A nanobody against the Methylated-DNA-[protein]-cysteine S-methyltransferase DNA binding domain-containing protein of Terasakiispira papahanaumokuakeensis

The target is the Methylated-DNA-[protein]-cysteine S-methyltransferase DNA binding domain-containing protein from Terasakiispira papahanaumokuakeensis, and the binder is a nanobody; residues are numbered sequentially along each chain shown.

Target sequence: MSPGLARLVEVLALLPPGRLMTYGELARQAALGSPRMSARLLGQLPDRERLPWWRIVNAQRRISEHGAQDEQHQRLAEEGLLPDTRGRYPISAFWP

Starting binder: QVQLQESGGGLVQAGGSLRLSCAASGTLFNILLMGWYRQAPGKERELVAGIVLDVEIVYADSVKGRFTISRDNAKNTVYLQMNSLKPEDTAVYYCAVLELVNPRTYRASFYWGQGTQVTVSS

Structure prediction before any mutation:
């Protein structure tokens, strides 16, 4: 497994509750080549339930269509994060 | 409070070997990453080798095939076997643990050792 996985796990694990990051910013922080790479590695995590994968949203500040979007919405709501009527999460929640 | 103690650093001729050990003291409940980072003078700290989510072993490209990470779960100890050492491996080596310290809120923290100097002479 590439060292990019470890960097992604580090960045993701340190993203605090109630805060968000885009796939692009996750890629930048983990020194990955693209937002697509961050999304790919995130989907390949061997044990996703120990990491706050739900805190990553797309560049439009929306939940992506990945199959777990209802769970993602619920987990963000439990952290006090709700989207507007267009499905966009507040800019003020974005980390760092 | 977790504390990490490295040992095994030192001065070695190019081509030689060293084995680093890192013992964790305190209670560790949920380790997300355990491994070794290094920092050479004037450079940023970089991951050398890590055990990620208990199952994925990763290596920096520069050490692949020469370094081997292993873990003794019963002792909460991680090892780095460093073979075929090069002057470019000269750095302070840090043991690190990323722990899920609050699993209800998914809050994690890094713990770092004090570092152990590895110097490889040509």
């Amino acid at each position: 497994m590439s060292p990019g996985l470890a960097r992604l796990v580090e960045v993701l694990a340190l993203l605090p509750p109630g805060r968000l990051m885009t796939y692009g910013e996750l890629a930048r922080q983990a020194a990955l080549g693209s937002p697509r790479m961050s999304a790919r590695l995130l989907g390949q995590l061997p044990d996703r339930e120990r990491l706050p994968w739900w805190r990553i949203v797309n560049a439009q500040r929306r939940i992506s269509e990945h199959g777990a979007q209802d769970e993602q919405h619920q987990r963000l709501a439990e952290e006090g994060l709700l989207p507007d009527t267009r499905g966009r999460y507040p800019i003020s929640a974005f980390w760092p | 409070q977790v504390q990490l103690q490295e040992s095994g650093g030192g001065l070695v001729q190019a081509g030689g070997s060293l084995r680093l050990s890192c013992a964790a003291s305190g209670t560790l409940f949920n380790i997300l990453l355990m491994g070794w980072y290094r920092q050479a003078p004037g450079k940023e700290r970089e991951l050398v080798a890590g055990i990620v989510l208990d199952v994925e072993i990763v290596y920096a490209d520069s050490v692949k095939g020469r370094f081997t990470i292993s873990r003794d779960n019963a002792k909460n100890t991680v090892y780095l076997q460093m073979n075929s050492l090069k002057p470019e491996d000269t750095a302070v080596y840090y043991c690190a643990v990323l722990e899920l310290v609050n699993p209800r809120t998914y809050r994690a923290s890094f713990y770092w050792g004090q570092g152990t100097q590895v110097t490889v002479s040509s």

Every structure and binding effect described here is a computed prediction, and none has been measured.

The first candidate carries three replacements: L53R in CDR2, Y59H at the end of the same loop region, and S109D in CDR3. In the starting design, the binder's Leu53 rests against the target's Pro46 and Leu51. Tyr59 only grazes the target's Met1 and Pro3, and Ser109 has marginal contact with the target's Leu14. The binding outlook for the trio is likely negative, with a large predicted loss, so the starting design remains the current lead. The model gives no trustworthy placement for this candidate, so its new contacts cannot be read. One plausible contributor is the charge that L53R brings to a greasy patch, though the three replacements cannot be separated.

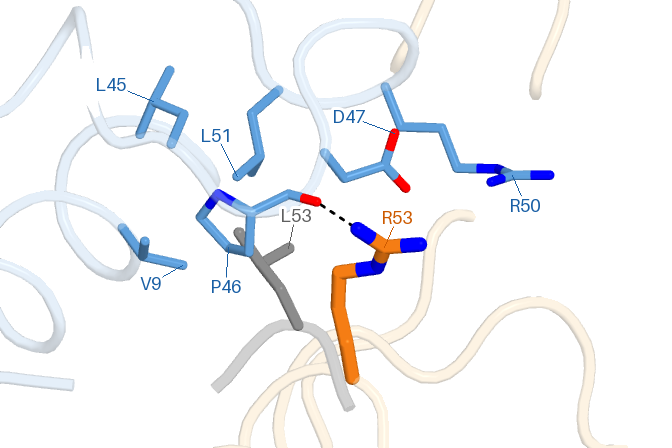
Close-up of L53R, with the old side chain in gray, the new one in orange and target residues, including Pro46, Arg50 and Leu51, in blue. These views use one predicted model apiece and draw its polar contacts as dashes; the description keeps to bonds found in a majority of the models.

The second candidate combines Y59T in CDR2 with L100M and Y106W in CDR3. The binder's Tyr106 is a busy residue: its side chain hydrogen-bonds to the backbone of the target's Glu49 and lies against Arg50 and Trp54, while its own backbone hydrogen-bonds to Arg55. Leu100 grazes Arg50, and Tyr59 grazes Met1 and Pro3. In simulations of the complex, this variant is predicted to bind less favorably than the current lead, which is kept. Trp106 now rests against Glu49 and Arg50, without the contact to Trp54 or either hydrogen bond. Thr59 and Met100 touch what their predecessors touched. Elsewhere, the binder's Tyr37 loses its hydrogen bond to the target's Glu10. The lost polar contacts may explain the decline, but the trio does not show which replacement is responsible.

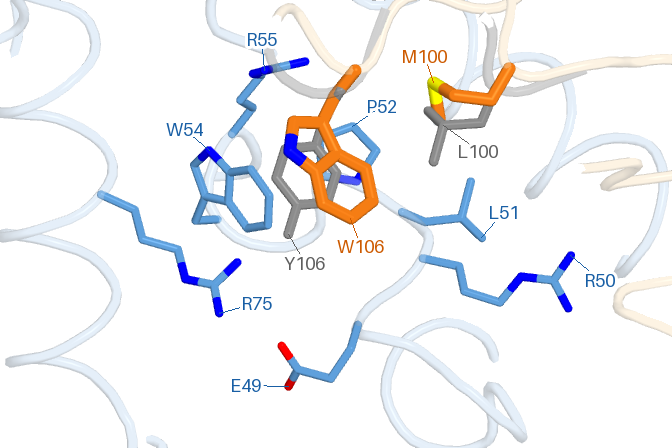
Close-up of Y106W and L100M, with the target's Glu49, Arg50, Trp54 and Arg55 among the residues drawn.

Next comes Y106F alone, again in CDR3. It keeps the aromatic ring of Tyr106 and removes the hydroxyl, the group that lets the side chain hydrogen-bond to the backbone of the target's Glu49. On the matter of Y106F, predicted binding is essentially unaffected, and the current lead stays as it was. Phe106 lies against the target's Arg50, Pro52 and Trp54, while the hydrogen bonds to Glu49 and Arg55 are no longer seen. The retained aromatic surface probably makes up for the lost polar contacts.

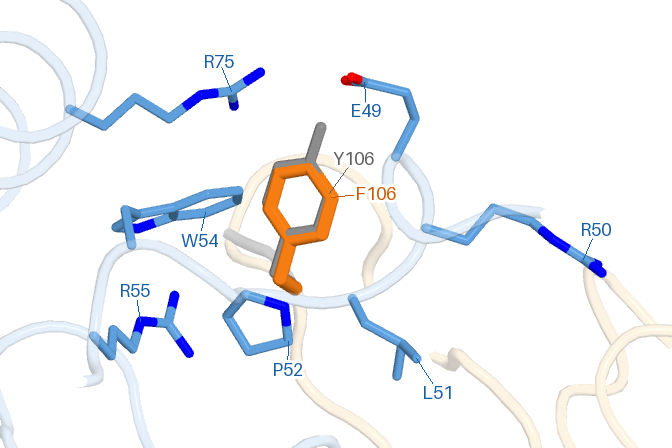
Close-up of Y106F beside the target's Arg50, Pro52 and Trp54.

F110K is also tried alone. The binder's Phe110, late in CDR3, sits against the target's Glu10 and Leu14, one acidic neighbor and one greasy one. Model output for F110K points to strongly impaired binding, and the current lead does not change. No reliable pose emerges, so whether the lysine reaches Glu10 is unknown. The likely cost is the aromatic surface that had covered Leu14; an acidic neighbor does not by itself make lysine a workable substitute here.

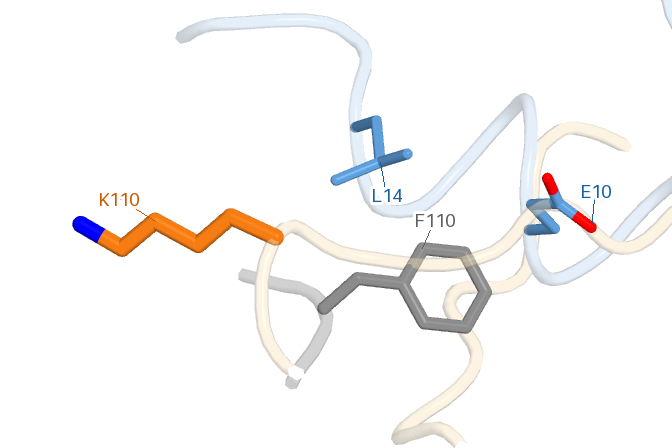
Close-up of F110K, laid onto the current lead's pose, with the target's Glu10 and Leu14.

Another CDR3 candidate joins L98N, T105W and Y106R. The binder's Leu98 nestles among the target's Val9, Ala13 and Leu14. Thr105 uses its backbone to hydrogen-bond to Arg55, and Tyr106 has the contacts already described with Glu49, Arg50, Trp54 and Arg55. The binding outlook is likely negative, and the predicted drop is large; the current lead is retained. The model cannot place this variant with confidence. Y106R puts a positive charge near the target's Arg50 and Arg55, which would be expected to repel it, but L98N and T105W may share the blame.

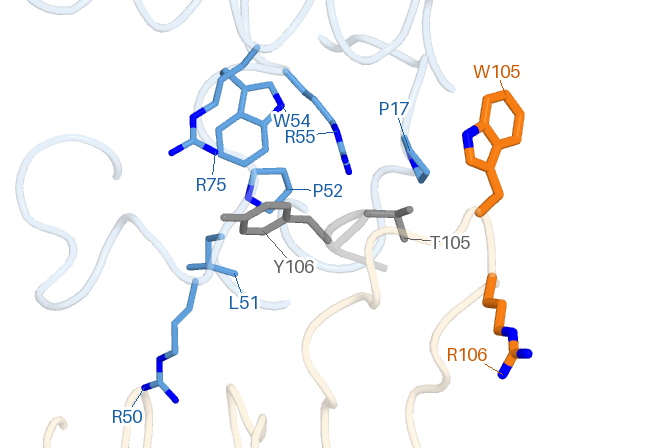
Close-up of Y106R and T105W, laid onto the current lead's pose, near the target's Arg50, Trp54 and Arg55.

The following candidate pairs two CDR3 replacements, T105R and Y106F, with L33I in CDR1. The binder's Leu33 rests against the target's Ala6, Thr105 makes its backbone hydrogen bond to Arg55, and Tyr106 again spans Glu49, Arg50, Trp54 and Arg55. In the simulated complex, the variant is predicted to bind about as favorably as the current lead, which is not replaced. Ile33 covers Val9 as well as Ala6. Arg105 keeps the backbone hydrogen bond to Arg55, and Phe106 keeps its contacts with Arg50 and Trp54 along with its own backbone hydrogen bond to Arg55. The changes are mild in effect, presumably because position 33 stays greasy and position 106 stays aromatic.

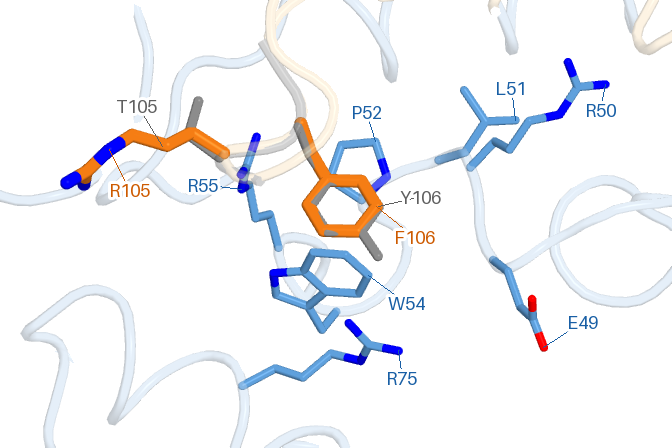
Close-up of Y106F and T105R, with the target's Glu49, Arg50, Trp54 and Arg55 among the residues drawn.

L33M in CDR1, L53Y in CDR2 and F110H in CDR3 are then tested together. In the current lead, Leu33 touches the target's Ala6, Leu53 sits on Pro46 and Leu51, and Phe110 covers Glu10 and Leu14. On the matter of this trio, predicted binding suffers badly, and the lead is unchanged. There is no dependable model of the new contacts. Histidine is smaller and more polar than phenylalanine, which may weaken the cover over Leu14, but the effects of the three replacements remain entangled.

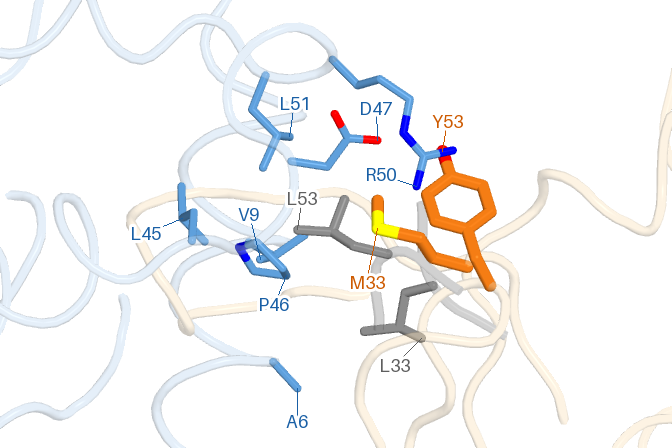
Close-up of L53Y and L33M, laid onto the current lead's pose, with the target's Ala6, Pro46 and Leu51 among the residues drawn.

The next trio is L32E in CDR1, L53E in CDR2 and A108K in CDR3. The binder's Leu32 lies against the target's Arg50 and Leu51, Leu53 against Pro46 and Leu51, and the small Ala108 against Ala13. Model output for the trio indicates heavily impaired binding to the target, so the lead carries on unaltered. Once more the variant's placement is too uncertain to interpret. All three replacements put charge where the binder had small or greasy side chains, a likely source of trouble even with Arg50 close by.

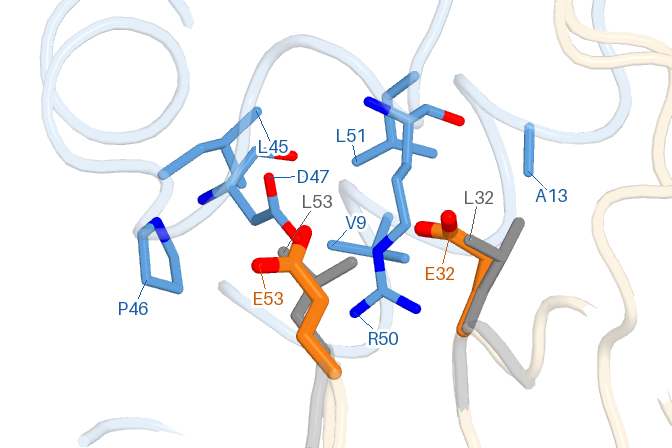
Close-up of L53E and L32E, laid onto the current lead's pose, near the target's Pro46, Arg50 and Leu51.

N30S is a single replacement in CDR1. The binder's Asn30 hydrogen-bonds to the target's Arg50. The binding outlook for N30S is likely neutral, and the current lead is kept. Ser30 only brushes Arg50, and the hydrogen bond disappears, while the binder's Leu98 gains contact with Glu10. The small effect suggests that this hydrogen bond contributes little, perhaps because other binder residues also engage Arg50.

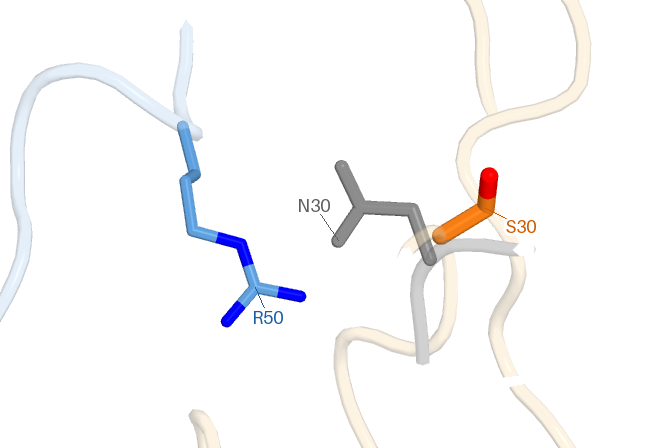
Close-up of N30S beside the target's Arg50.

I57P, also tested alone, falls in CDR2, where the binder's Ile57 makes only slight contact with the target's Met1. In simulations of the complex, I57P is predicted to bind more favorably than the design it came from, and it becomes the current lead. Pro57 itself still has only slight contact with Met1. The differences lie elsewhere in the binder: Leu53 adds the target's Val9, Val52 exchanges Ala6 for Met1, and Leu33 exchanges Ala6 for Glu10, while Leu32 lets go of Leu51. Proline restricts backbone movement, so it may steady the loop, but the contacts do not prove this.

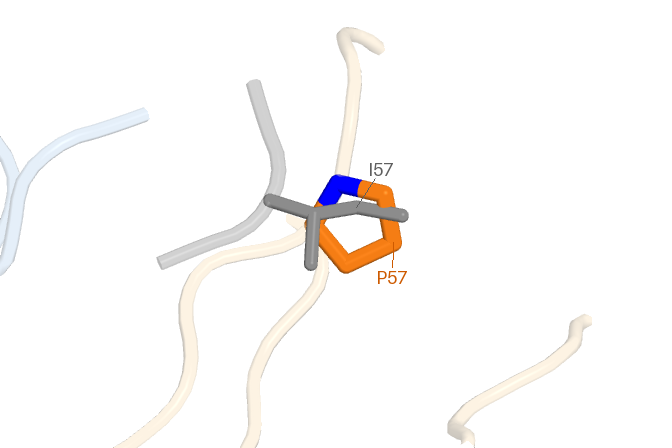
Close-up of I57P, where no target residue is close enough to be drawn.

Working from the lead with Pro57, the next candidate takes P57F and Y59F in CDR2 and R107L in CDR3. Pro57 grazes the target's Met1, Tyr59 grazes Pro3, and the binder's Arg107 rests against Pro17. On the matter of this trio, predicted binding suffers by a large margin, and the Pro57 design remains the lead. Phe57 and Phe59 make the same slight contacts as before, but Leu107 now only skims Pro17. The binder's Leu53 loses Val9, and Val58 loses Pro3. The shorter leucine may cover Pro17 less well, though P57F also removes the proline, and the trial cannot divide the loss between them.

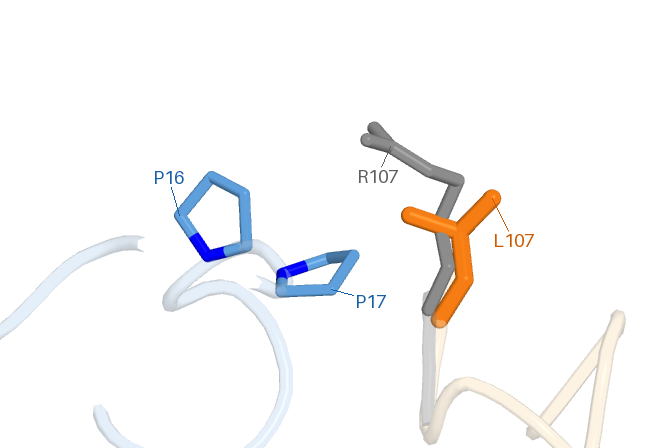
Close-up of R107L beside the target's Pro16 and Pro17.

L53Q and V58I in CDR2 are combined with A108V in CDR3. In the current lead, Leu53 contacts the target's Val9, Pro46 and Leu51; Val58 contacts Met1, Pro3 and Ala6; and Ala108 lies against Ala13. Model output shows severely impaired binding, and the lead is not replaced. The interface cannot be modelled reliably. Glutamine's polarity suits a greasy patch poorly, which could account for part of the loss, but V58I and A108V add bulk at the same time.

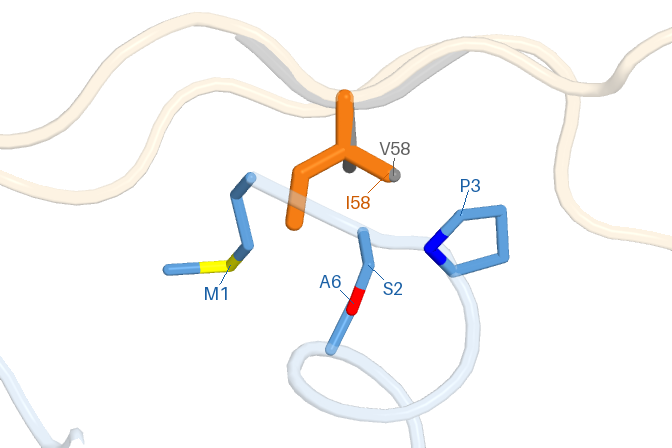
Close-up of V58I, laid onto the current lead's pose, with the target's Met1, Pro3 and Ala6.

F110K returns as a single replacement, now alongside Pro57. Phe110 still sits against the target's Glu10 and Leu14. The binding outlook is likely negative, again with a large predicted loss, and the current lead stands. The model offers no pose worth reading. Pro57 evidently does not make lysine acceptable here, and the loss of aromatic cover remains the plausible reason.

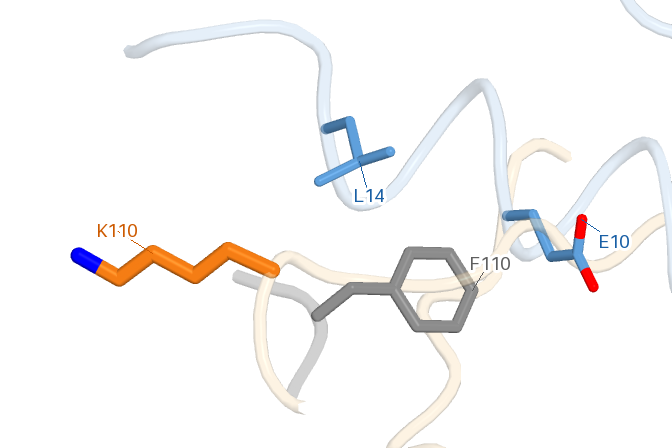
Close-up of F110K in the Pro57 background, laid onto the current lead's pose, with the target's Glu10 and Leu14.

The next candidate brings L53D in CDR2 together with T105Y and A108I in CDR3. Leu53 covers the target's Val9, Pro46 and Leu51. Thr105 touches Pro17 and keeps its backbone hydrogen bond to Arg55, and Ala108 rests on Ala13. In the simulations, this variant is predicted to bind far less favorably than the current lead, which goes forward unchanged. Its contacts cannot be assigned. L53D places a charge among greasy neighbors, a likely penalty, although the larger side chains at 105 and 108 may also contribute.

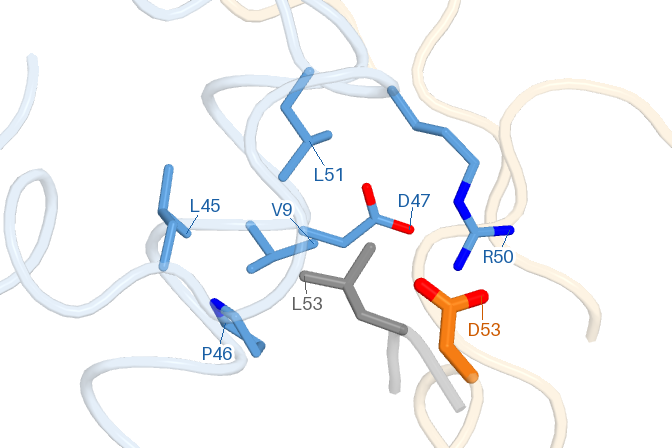
Close-up of L53D, laid onto the current lead's pose, with the target's Val9, Pro46 and Leu51 among the residues drawn.

D54S in CDR2 is now joined by S109G and F110V in CDR3. The binder's Asp54 forms a salt bridge with the target's Arg50, Ser109 grazes Leu14, and Phe110 covers Glu10 and Leu14. On the matter of this trio, predicted binding suffers greatly, and the lead is retained. No trustworthy pose is available. Serine is uncharged and cannot maintain the salt bridge to Arg50, a reasonable partial explanation, but F110V also removes an aromatic ring.

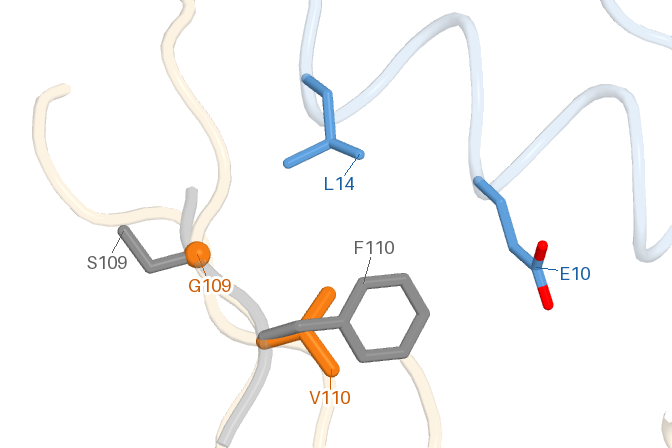
Close-up of F110V and S109G, laid onto the current lead's pose, with the target's Glu10 and Leu14.

Three neighboring CDR3 positions change together in the next candidate: A108S, S109Y and F110K. Ala108 lies against the target's Ala13, Ser109 barely reaches Leu14, and Phe110 sits on Glu10 and Leu14. Model output for the trio shows improved binding to the target, and all three replacements join Pro57 in the current lead. Lys110 forms a salt bridge with Glu10, Ser108 keeps the contact with Ala13, and Tyr109 still has only a light touch on Leu14. The binder's Leu100 gains contact with Arg50, while Ile31 loses a backbone hydrogen bond to Arg50. Since F110K alone fares badly in the same background, Ser108, Tyr109 or both must matter to the prediction; Tyr109 may restore some of the missing aromatic surface.

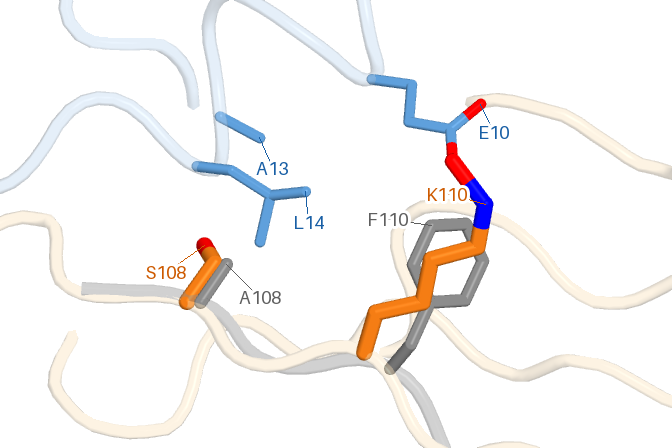
Close-up of F110K and A108S, with the target's Glu10, Ala13 and Leu14.

From this new lead, L53I in CDR2 is combined with L98R and S108A in CDR3. Leu53 contacts the target's Val9, Pro46, Asp47 and Leu51, Leu98 contacts Ala13 and Leu14, and Ser108 contacts Ala13. The binding outlook is likely negative, with a large predicted loss, and the lead is kept. The variant has no dependable pose. L98R sets a charged side chain against greasy target residues, the likeliest problem on chemical grounds, but it is not tested separately from the other two.

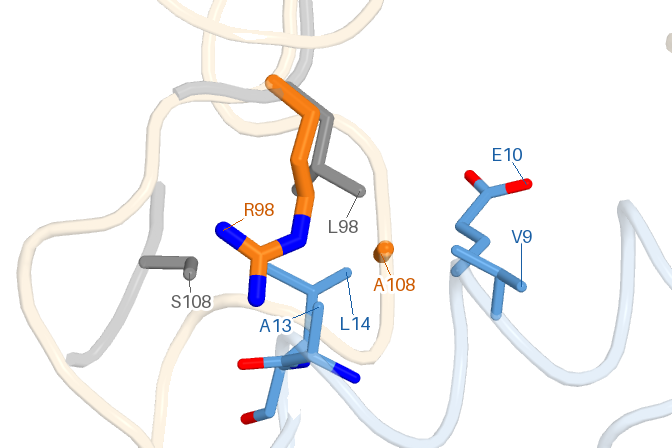
Close-up of L98R and S108A, laid onto the current lead's pose, with the target's Val9, Glu10, Ala13 and Leu14.

The candidate after that changes L100Y, T105S and Y106D, all in CDR3. Leu100 rests on the target's Arg50, Thr105 makes its backbone hydrogen bond to Arg55, and Tyr106 contacts Arg50 and Trp54 while its backbone also hydrogen-bonds to Arg55. In simulations, the variant is predicted to bind far less favorably than the current lead, which is unchanged. The binder shifts on the target. Tyr100 gains a hydrogen bond to Arg50, and the binder's Pro103 takes up a backbone hydrogen bond to Arg55, but Ser105 and Asp106 merely skim Pro17. Losing the aromatic side chain at 106 probably outweighs those gains, though the replacements are not isolated.

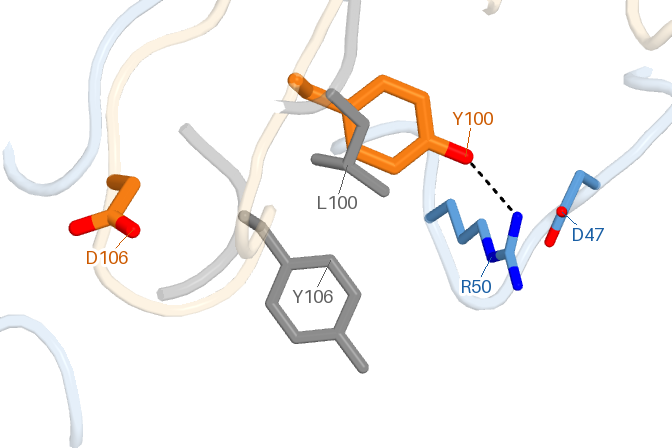
Close-up of Y106D and L100Y, with the old binder laid onto the new pose and the target's Asp47 and Arg50 drawn.

The best design overall is therefore the one carrying I57P, A108S, S109Y and F110K, and its predicted binding is far better than that of the starting binder.

Final binder: QVQLQESGGGLVQAGGSLRLSCAASGTLFNILLMGWYRQAPGKERELVAGIVLDVEPVYADSVKGRFTISRDNAKNTVYLQMNSLKPEDTAVYYCAVLELVNPRTYRSYKYWGQGTQVTVSS

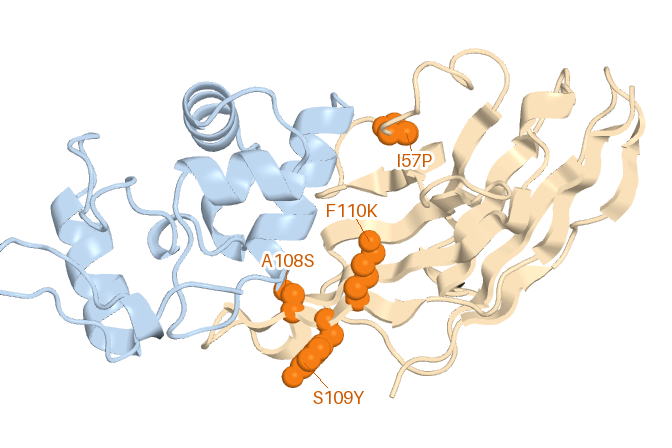
The whole final complex, with the target in pale blue, the binder in pale orange and the side chains that differ from the start shown as orange spheres.

For this target, the predictions favor a binder that matches greasy side chains to the target's greasy patches and reserves charge for its charged residues. Leu53 covers Val9, Pro46 and Leu51, while Leu98 covers Ala13 and Leu14. Every candidate that replaces either leucine is predicted to do much worse, so keeping both is the cautious choice, although neither position is ever tested alone. Position 33 tolerates isoleucine in one combination.

Around the target's Arg50, the lead uses Asp54 for a salt bridge and Tyr106 for aromatic contact. Position 106 accepts phenylalanine, so the tyrosine hydroxyl appears dispensable; tryptophan, arginine and aspartate appear only in combinations that do worse. Asp54 is worth preserving, but its one replacement comes with two others. Asn30 can become serine at little predicted cost.

Near the target's Glu10, Lys110 is favored only together with Ser108 and Tyr109. On its own, lysine at 110 does badly in both backgrounds tried. Position 108, against Ala13, is best kept small: lysine, valine and isoleucine all appear in losing combinations, which is suggestive rather than conclusive. Pro57 is the clearest single gain despite its slight contact with the target, so residues that may shape a loop deserve attention too. Above all, the predictions advise against placing charge on the greasy patches, and against changing position 110 without considering its neighbors.